The target is phosphoribosyl-AMP cyclohydrolase: MEKQYNPREFHPPLSGAGPKEAIDFEKGGGLVPAVVQEWGTGMVLMLAWVNKEALFLSMETGYAHYYSRSRNKLWKKGETSGHIQKIREILIDCDGDTILYIVEQTGPACHTGAKSCFFRRLSN

The starting minibinder is: HRLSRRELERMVRSMKRALRRDPKKYLPQGIMLVGRLHDNGENDLARELIEFAREEFGENSRVYRLLKRFFEFINPP

Computed backbone of the complex, before any changes:
């Protein structure tokens, strides 16, 4: 009998496979979106696409890697600009179709020079 | 779409040449080729590329370790 709700005790069931098999790359044609959130502040910085190769490199190197659909290539965030994203955590959503990178962001995340790519308002 | 084994063999030979020329520059493409070989059911060709990397760069090289670890990442025991 539970007397008090504890969210850490009520996790949705994970798949029976390891973490990468919990990720549904097939649904998105080999890609999943990655939401990128700043460690410490919680600010959402950007969204980009990740294939299994980019995820592997992010895990192995500790730095965020993405897949460019338009260029058909892997890219390391900030490789040229120095605006790198050091991975603190990688999380997967409950359905296994979205990844969350928790990062330490060096400099602005947006190519415009903004800290976050989400700076323009559509709603009032 | 799926590539023929012959096409994939040509890609492996081209990748070996690219890696000899500049392993740091071409390692990301090598990782993607391992993934493509796997997706086309050609894991024997992926192992061939990984063995090439071991022989060419050594067991402790970044090239060999990342290609091998990626192969293991997509082909768990």
């Amino acid at each position: 009998m539970e007397k008090q709700y504890n969210p850490r005790e009520f996790h949705p069931p994970l798949s029976g496979a390891g973490p990468k098999e919990a990720i549904d790359f097939e649904k998105g044609g080999g890609l999943v979106p990655a939401v990128v959130q700043e460690w410490g502040t919680g600010m959402v910085l950007m969204l980009a696409w990740v294939n299994k190769e980019a995820l592997f490199l992010s895990m192995e190197t500790g730095y965020a890697h993405y897949y460019s659909r338009s260029r058909n290539k892997l890219w390391k965030k900030g490789e040229t600009s120095g605006h790198i994203q050091k991975i603190r955590e990688i999380l997967i959503d409950c359905d296994g179709d979205t990844i969350l990178y928790i990062v330490e962001q060096t400099g602005p995340a947006c190519h415009t020079g903004a800290k976050s790519c989400f700076f323009r308002r559509l709603s009032n | 779409h799926r590539l023929s084994r012959r096409e994939l063999e040509r890609m492996v030979r081209s990748m070996k040449r690219a890696l000899r020329r500049d392993p740091k520059k071409y390692l990301p493409q090598g990782i993607m080729l391992v993934g493509r070989l796997h997706d086309n059911g050609e894991n024997d060709l992926a192992r061939e590329l990984i063995e090439f990397a071991r022989e060419e760069f050594g067991e402790n090289s970044r090239v060999y370790r990342l290609l091998k670890r990626f192969f293991e990442f997509i082909n768990p025991p």

All structures and binding outcomes here are computer predictions, not measurements.

## Positions 1 and 70

Should mutating the binder's histidine 1 to glutamine and phenylalanine 70 to histidine be avoided? Yes, predicted binding falls far below that of the starting design, our reference. Position 1 makes no stable contact either way. Phe70 lies against target Lys52, Glu53 and Phe56, whereas His70 hydrogen-bonds to Glu53 but leaves Lys52. The bond probably cannot repay the lost nonpolar packing.

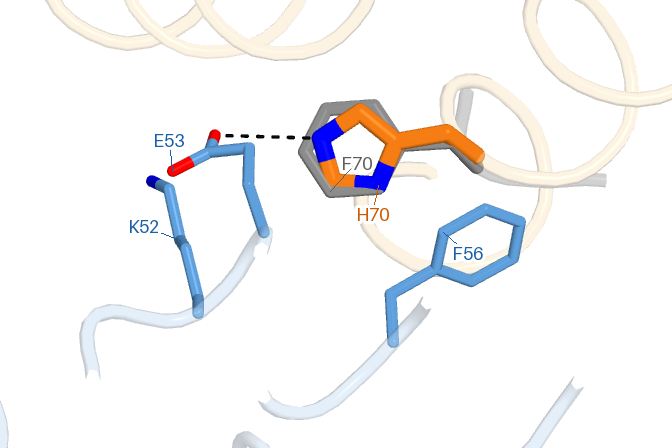
Phenylalanine 70 (gray) to histidine (orange), with target Lys52, Glu53 and Phe56 (blue). Throughout, dashed lines are the polar contacts of just the one model drawn; some don't hold up in repeat predictions, and the text doesn't count them.

## Positions 2 and 73

Is changing arginine 2 to asparagine and phenylalanine 73 to tryptophan harmful or helpful? Neither, by prediction, so the reference stays. Position 2 remains off the interface. Trp73 still touches target Lys20, Leu55 and Phe56, trading Met59 for Lys52 and losing a backbone hydrogen bond to Lys20. A larger aromatic ring seems to fit.

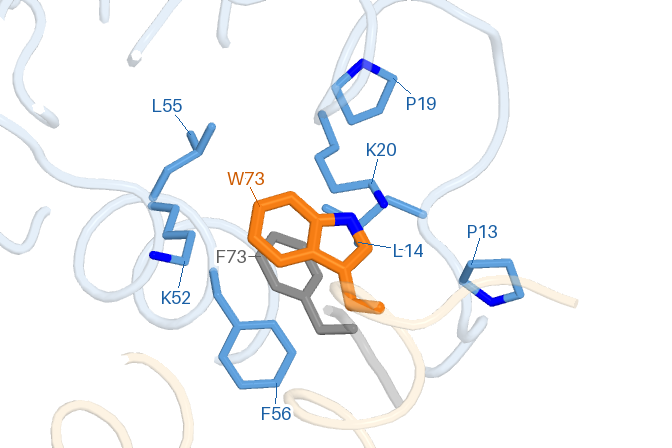
Phenylalanine 73 to tryptophan, with target Lys20, Lys52, Leu55 and Phe56.

## Positions 69, 70 and 74

Would a variant with arginine 69 to histidine, phenylalanine 70 to aspartate and isoleucine 74 to lysine be preferred? No, the reference is predicted to bind far better. The variant cannot be placed reliably, but charge suggests a reason: Asp70 would sit near target Glu53 and Lys74 near target Lys52, each facing its own charge.

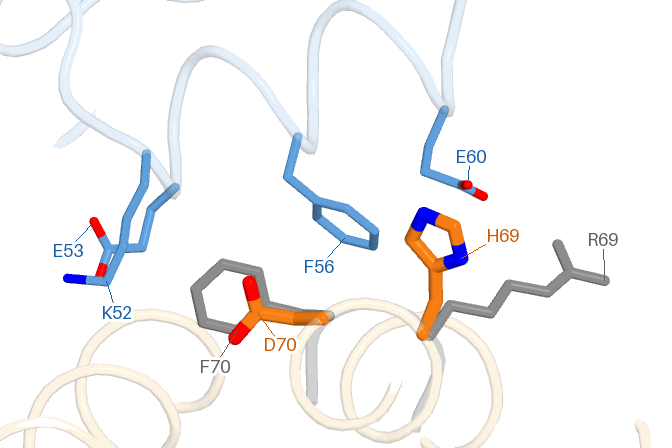
Phenylalanine 70 to aspartate and arginine 69 to histidine, overlaid on the reference pose, with target Glu53, Phe56 and Glu60.

## Positions 31 and 32

Would isoleucine 31 to proline and methionine 32 to alanine hurt the binder's grip? Yes, modelled binding weakens greatly, with no dependable arrangement. Ile31 normally meets target Glu53 and Leu57, and Met32 reaches target Glu53, Tyr67 and Leu74. Proline may distort the binder's second helix, while alanine lacks methionine's reach.

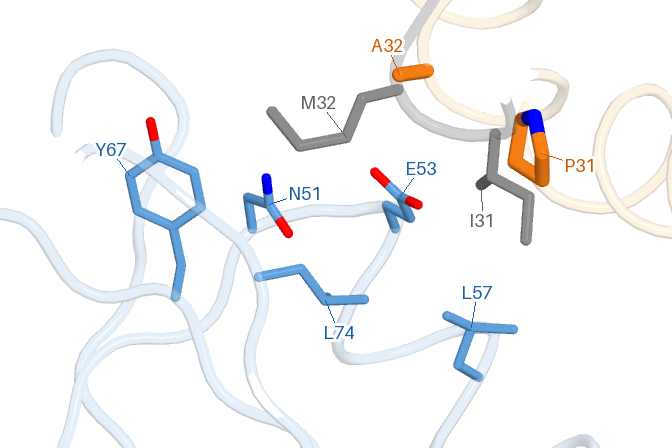
Methionine 32 to alanine and isoleucine 31 to proline, with target Glu53, Leu57, Tyr67 and Leu74.

## Positions 31 and 35

Should we avoid isoleucine 31 to valine with glycine 35 to glutamate? Yes, computed binding drops steeply and the docking becomes uncertain. Valine shortens the side chain facing target Leu57. Gly35 just grazes target Lys52 and Glu53, so glutamate there could crowd the interface and repel Glu53.

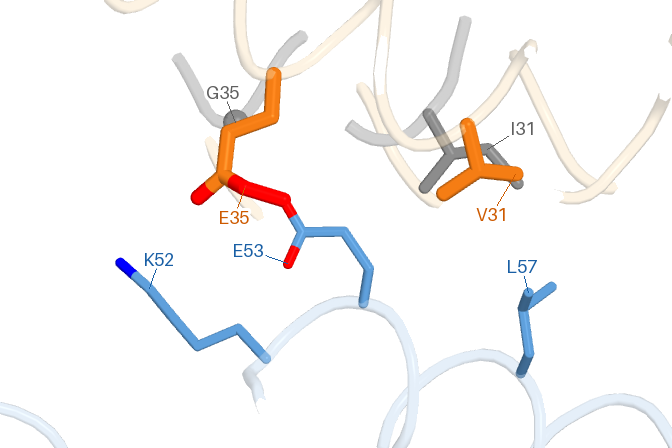
Isoleucine 31 to valine and glycine 35 to glutamate, with target Lys52, Glu53 and Leu57.

## Positions 32, 70 and 76

Do methionine 32 to glutamate, phenylalanine 70 to tyrosine and proline 76 to serine harm or help? They do great harm in the prediction, leaving no trustworthy pose. An acid at 32 would face target Glu53, and Tyr70 might bury a hydroxyl. The proline resting on target Lys20 also goes.

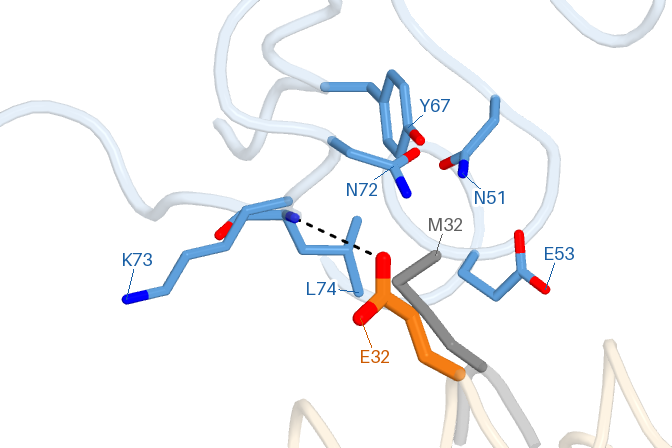
Methionine 32 to glutamate, with target Glu53, Tyr67 and Leu74.

## Positions 35 and 69

Would glycine 35 to tryptophan with arginine 69 to tyrosine engage the target better? No, the predictions strongly favor the reference and leave this variant's placement unresolved. Tryptophan may not fit beside target Lys52 and Glu53, and tyrosine cannot reproduce Arg69's salt bridge to target Glu60.

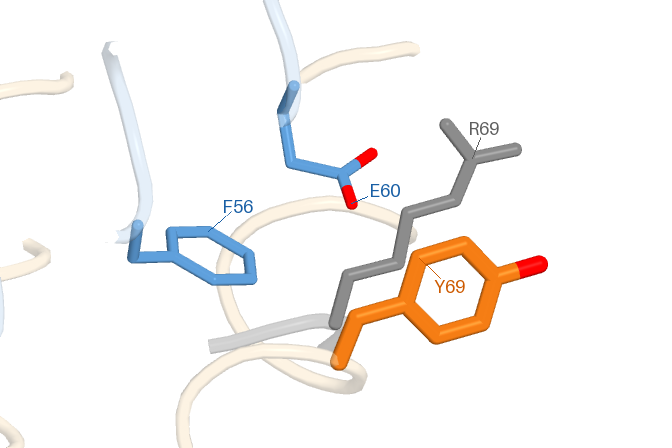
Arginine 69 to tyrosine, with target Phe56 and Glu60.

## Positions 6, 35 and 66

Would arginine 6 to serine, glycine 35 to glutamate and leucine 66 to tyrosine loosen the grip? Yes, predicted binding is much weaker. Position 6 has no lasting contact. Tyr66 adds target Leu57 to Phe56 and Glu60, and Glu35 leans on target Lys52. However, binder Asp39 loses its salt bridge to that lysine, and binder Met32 leaves target Tyr67 and Leu74. Added bulk may displace the second helix.

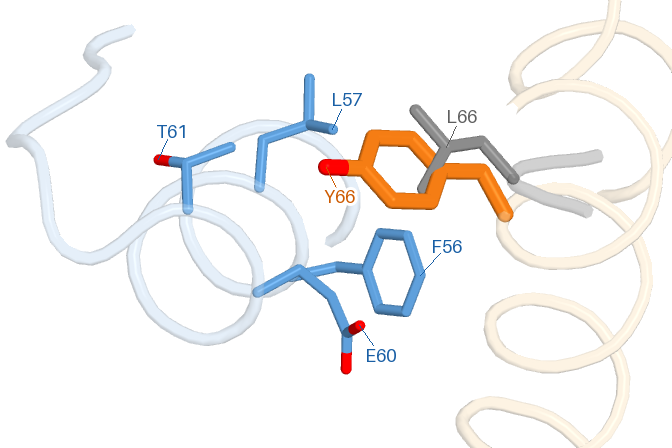
Leucine 66 to tyrosine, with target Phe56, Leu57 and Glu60.

## Positions 39 and 70

Is aspartate 39 to tyrosine with phenalanine 70 to isoleucine a pairing to avoid? Yes, modelled binding falls sharply, and no convincing complex emerges. Tyrosine removes the charge paired with target Lys52, and branched isoleucine may cover target Phe56 less well than the ring did.

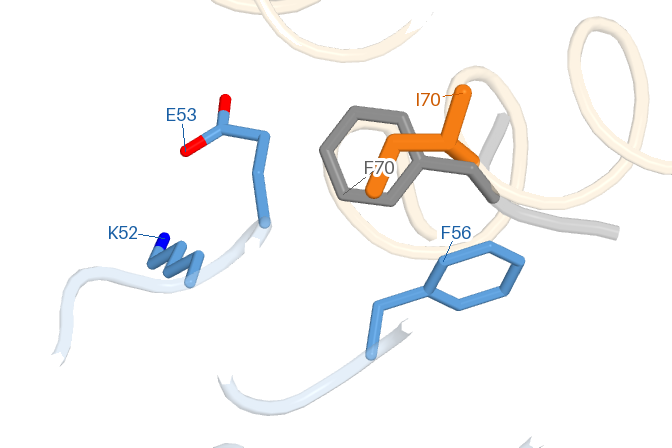
Phenylalanine 70 to isoleucine, with target Lys52, Glu53 and Phe56.

## Positions 69 and 73

Are arginine 69 to tyrosine and phenylalanine 73 to glutamine harmful or helpful? Very harmful, the prediction suggests, though the geometry is uncertain. Tyrosine lacks the charge to pair with target Glu60, and polar glutamine probably suits the greasy patch of target Leu55, Phe56 and Met59 poorly.

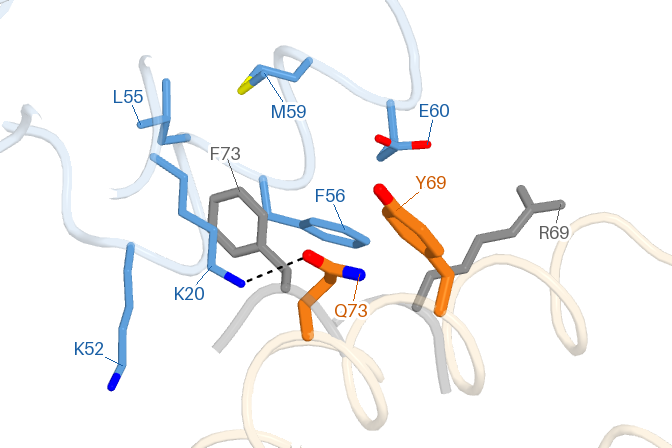
Phenylalanine 73 to glutamine and arginine 69 to tyrosine, with target Leu55, Phe56, Met59 and Glu60.

## Positions 31, 69 and 70

Would we prefer isoleucine 31 to valine, arginine 69 to glycine and phenylalanine 70 to methionine? No; predicted binding is about equal, and the reference stays. Val31 and Met70 preserve their predecessors' contacts, while Gly69 only brushes target Phe56. The salt bridge to target Glu60 looks dispensable, and valine's acceptance here casts suspicion on its earlier partner, Glu35.

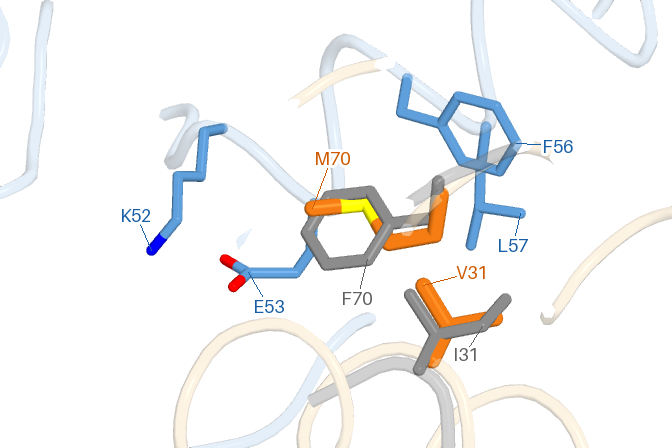
Phenylalanine 70 to methionine and isoleucine 31 to valine, with target Lys52, Glu53, Phe56 and Leu57.

## Positions 28 and 31

Would proline 28 to tryptophan and isoleucine 31 to asparagine hurt the grip? Yes, severely in the computation, which finds no settled pose. Pro28 hardly reaches target Leu74, and tryptophan adds considerable bulk there. Asparagine puts a polar amide where target Leu57 presumably favors hydrocarbon.

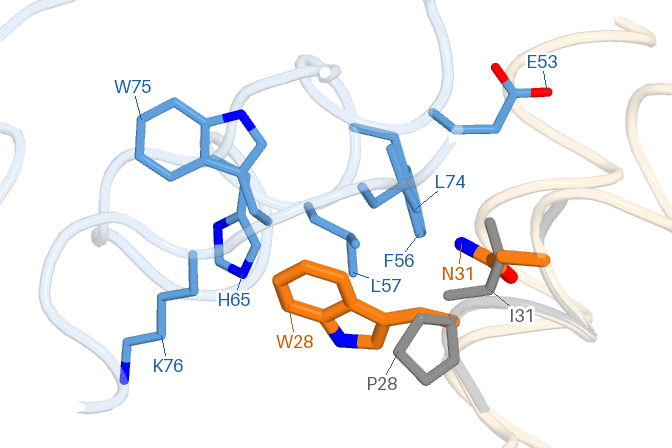
Proline 28 to tryptophan and isoleucine 31 to asparagine, overlaid on the reference pose, with target Glu53, Leu57 and Leu74.

## Positions 28 and 70

Should proline 28 to arginine with phenylalanine 70 to methionine be avoided? No, it boosts predicted binding, and both mutations enter the reference. Arg28 lies along target Leu74 and forms a salt bridge with target Glu79. Met70 keeps target Lys52, Glu53 and Phe56, and binder Ile31 now also meets Phe56. The new charge pair is a plausible cause, although neither mutation is tested alone.

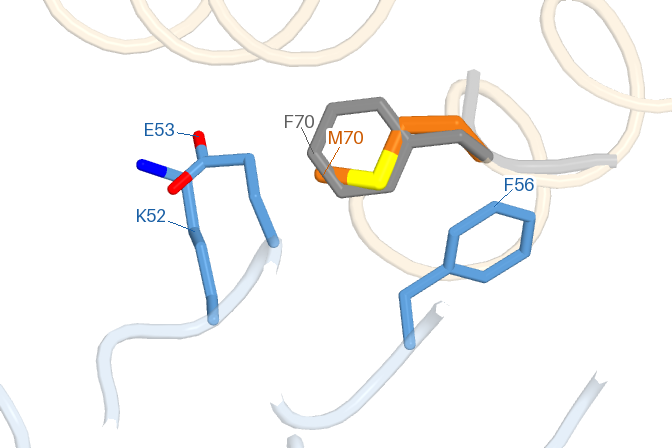
Phenylalanine 70 to methionine, with target Lys52, Glu53 and Phe56.

## Positions 28, 66 and 73

Is it harmful or helpful to change arginine 28 to tyrosine, leucine 66 to phenylalanine and phenylalanine 73 to leucine? Harmful, by a large predicted margin. Tyr28 gains target Leu57 and a hydrogen bond to target His65 but forfeits the Glu79 bridge. Phe66 adds target Leu57 and Thr61, while Leu73 retains only target Phe56. The new contacts apparently cannot replace those lost.

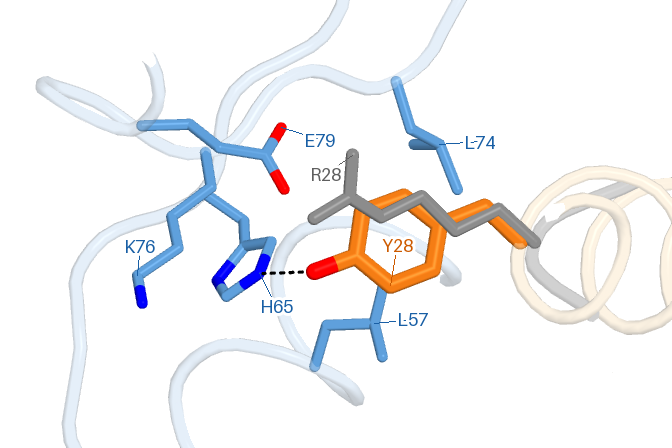
Arginine 28 to tyrosine, with target Leu57, His65, Leu74 and Glu79.

## Positions 31 and 74

Would isoleucine 31 to histidine with isoleucine 74 to glutamine beat the reference? No, its expected binding is far weaker and its position unclear. Both mutations make nonpolar contacts more polar, which may spoil packing against target Phe56 and Leu57 at position 31, and along target Lys52 at position 74.

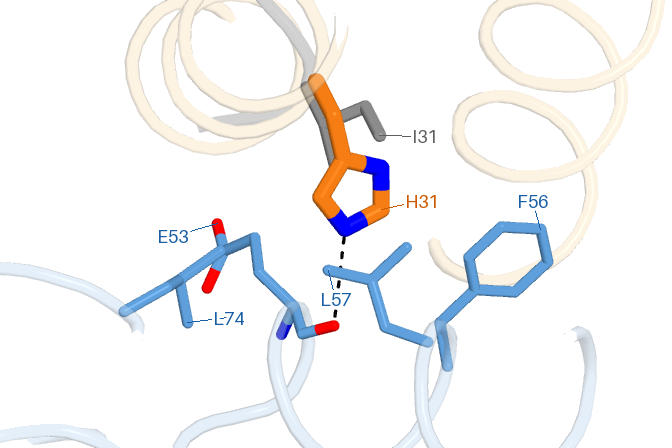
Isoleucine 31 to histidine, with target Glu53, Phe56 and Leu57.

## Positions 66 and 76

Would leucine 66 to valine and proline 76 to asparagine weaken the hold? Yes, predicted binding declines, though not drastically. The shorter Val66 keeps target Phe56 but no longer reaches Glu60, and position 76 loses a faint touch on target Glu21. Reduced reach at 66 seems the likelier cause.

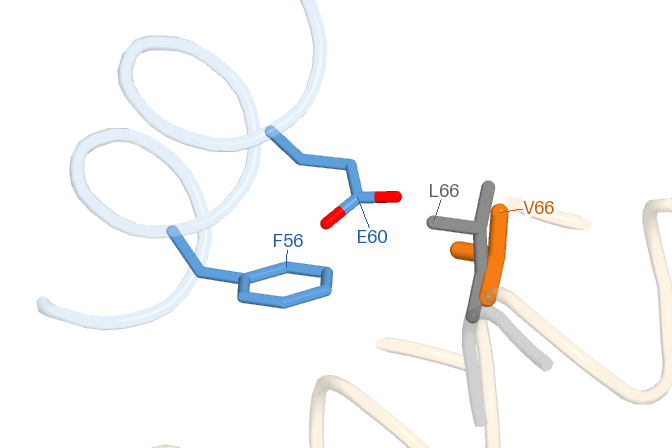
Leucine 66 to valine, with target Phe56 and Glu60.

## Positions 62, 69 and 72

Should we steer clear of arginine 62 to glutamate, arginine 69 to glycine and glutamate 72 to aspartate? No, computed binding improves, and this variant becomes the reference. Position 62 gives up a marginal contact with target Thr61, Gly69 loses the bridge to target Glu60, and position 72 stays unengaged. Binder Ile31 also leaves target Phe56. These contacts do not explain the gain.

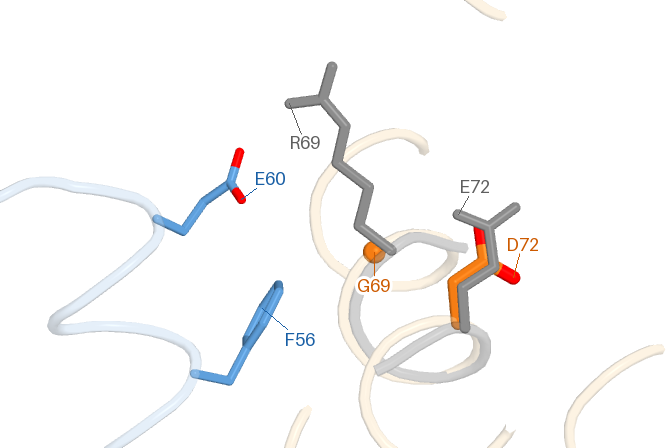
Arginine 69 to glycine and glutamate 72 to aspartate, with target Phe56 and Glu60.

## Positions 32 and 73

Does methionine 32 to arginine with phenylalanine 73 to isoleucine harm or help? It harms modelled binding greatly. Arg32 forms a salt bridge with target Glu53 but abandons Tyr67 and Leu74. Ile73 touches target Lys20 and Phe56 but misses Leu55 and Met59. Lost hydrophobic packing probably outweighs the new charge pair.

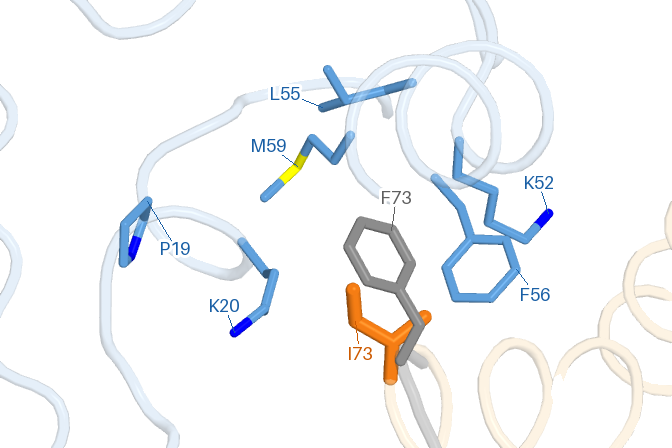
Phenylalanine 73 to isoleucine, with target Lys20, Leu55, Phe56 and Met59.

## Positions 32 and 76

Would methionine 32 to leucine with proline 76 to glutamine be preferable? No; neither design is predicted to bind appreciably better, so the reference stands. Leu32, also nonpolar, preserves contact with target Glu53, Tyr67 and Leu74. Gln76 adds a backbone hydrogen bond to target Lys20 without evident net benefit.

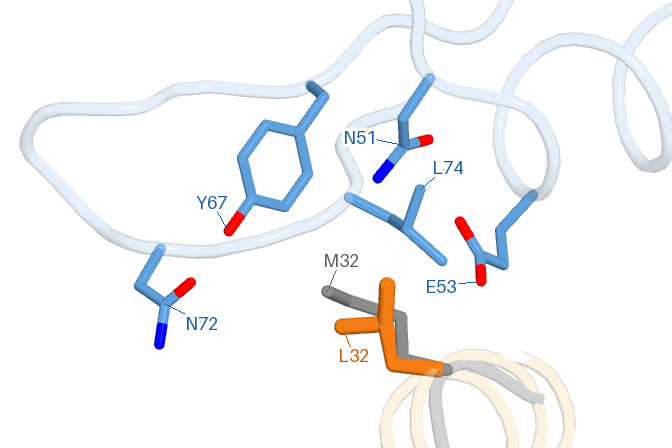
Methionine 32 to leucine, with target Glu53, Tyr67 and Leu74.

## What the target wants

The best design, predicted to bind far better than the start, is: HRLSRRELERMVRSMKRALRRDPKKYLRQGIMLVGRLHDNGENDLARELIEFAREEFGENSEVYRLLKGMFDFINPP

It carries proline 28 to arginine, arginine 62 to glutamate, arginine 69 to glycine, phenylalanine 70 to methionine and glutamate 72 to aspartate.

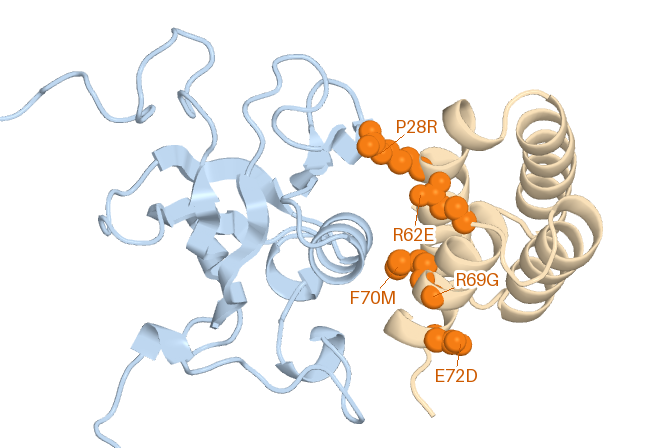
The final complex, with the target pale blue, the binder pale orange and the mutated side chains as orange spheres.

The predictions favor a nonpolar face built from the binder's second and fourth helices. On the second, isoleucine or valine at 31 meets target Leu57, and methionine or leucine at 32 reaches target Tyr67 and Leu74. On the fourth, leucine at 66, methionine or phenylalanine at 70, and phenylalanine or tryptophan at 73 surround target Phe56, while Ile74 rests on target Lys52. Around this core, the favored design pairs binder Arg28 with target Glu79 and binder Asp39 with target Lys52, and needs no bridge from position 69.

Because mutations come in groups, the cautions are inferences. The predictions favor keeping glycine at 35, and avoiding proline at 31, polar or charged side chains at 31, 32, 70 and 74, and smaller, nonaromatic ones at 73.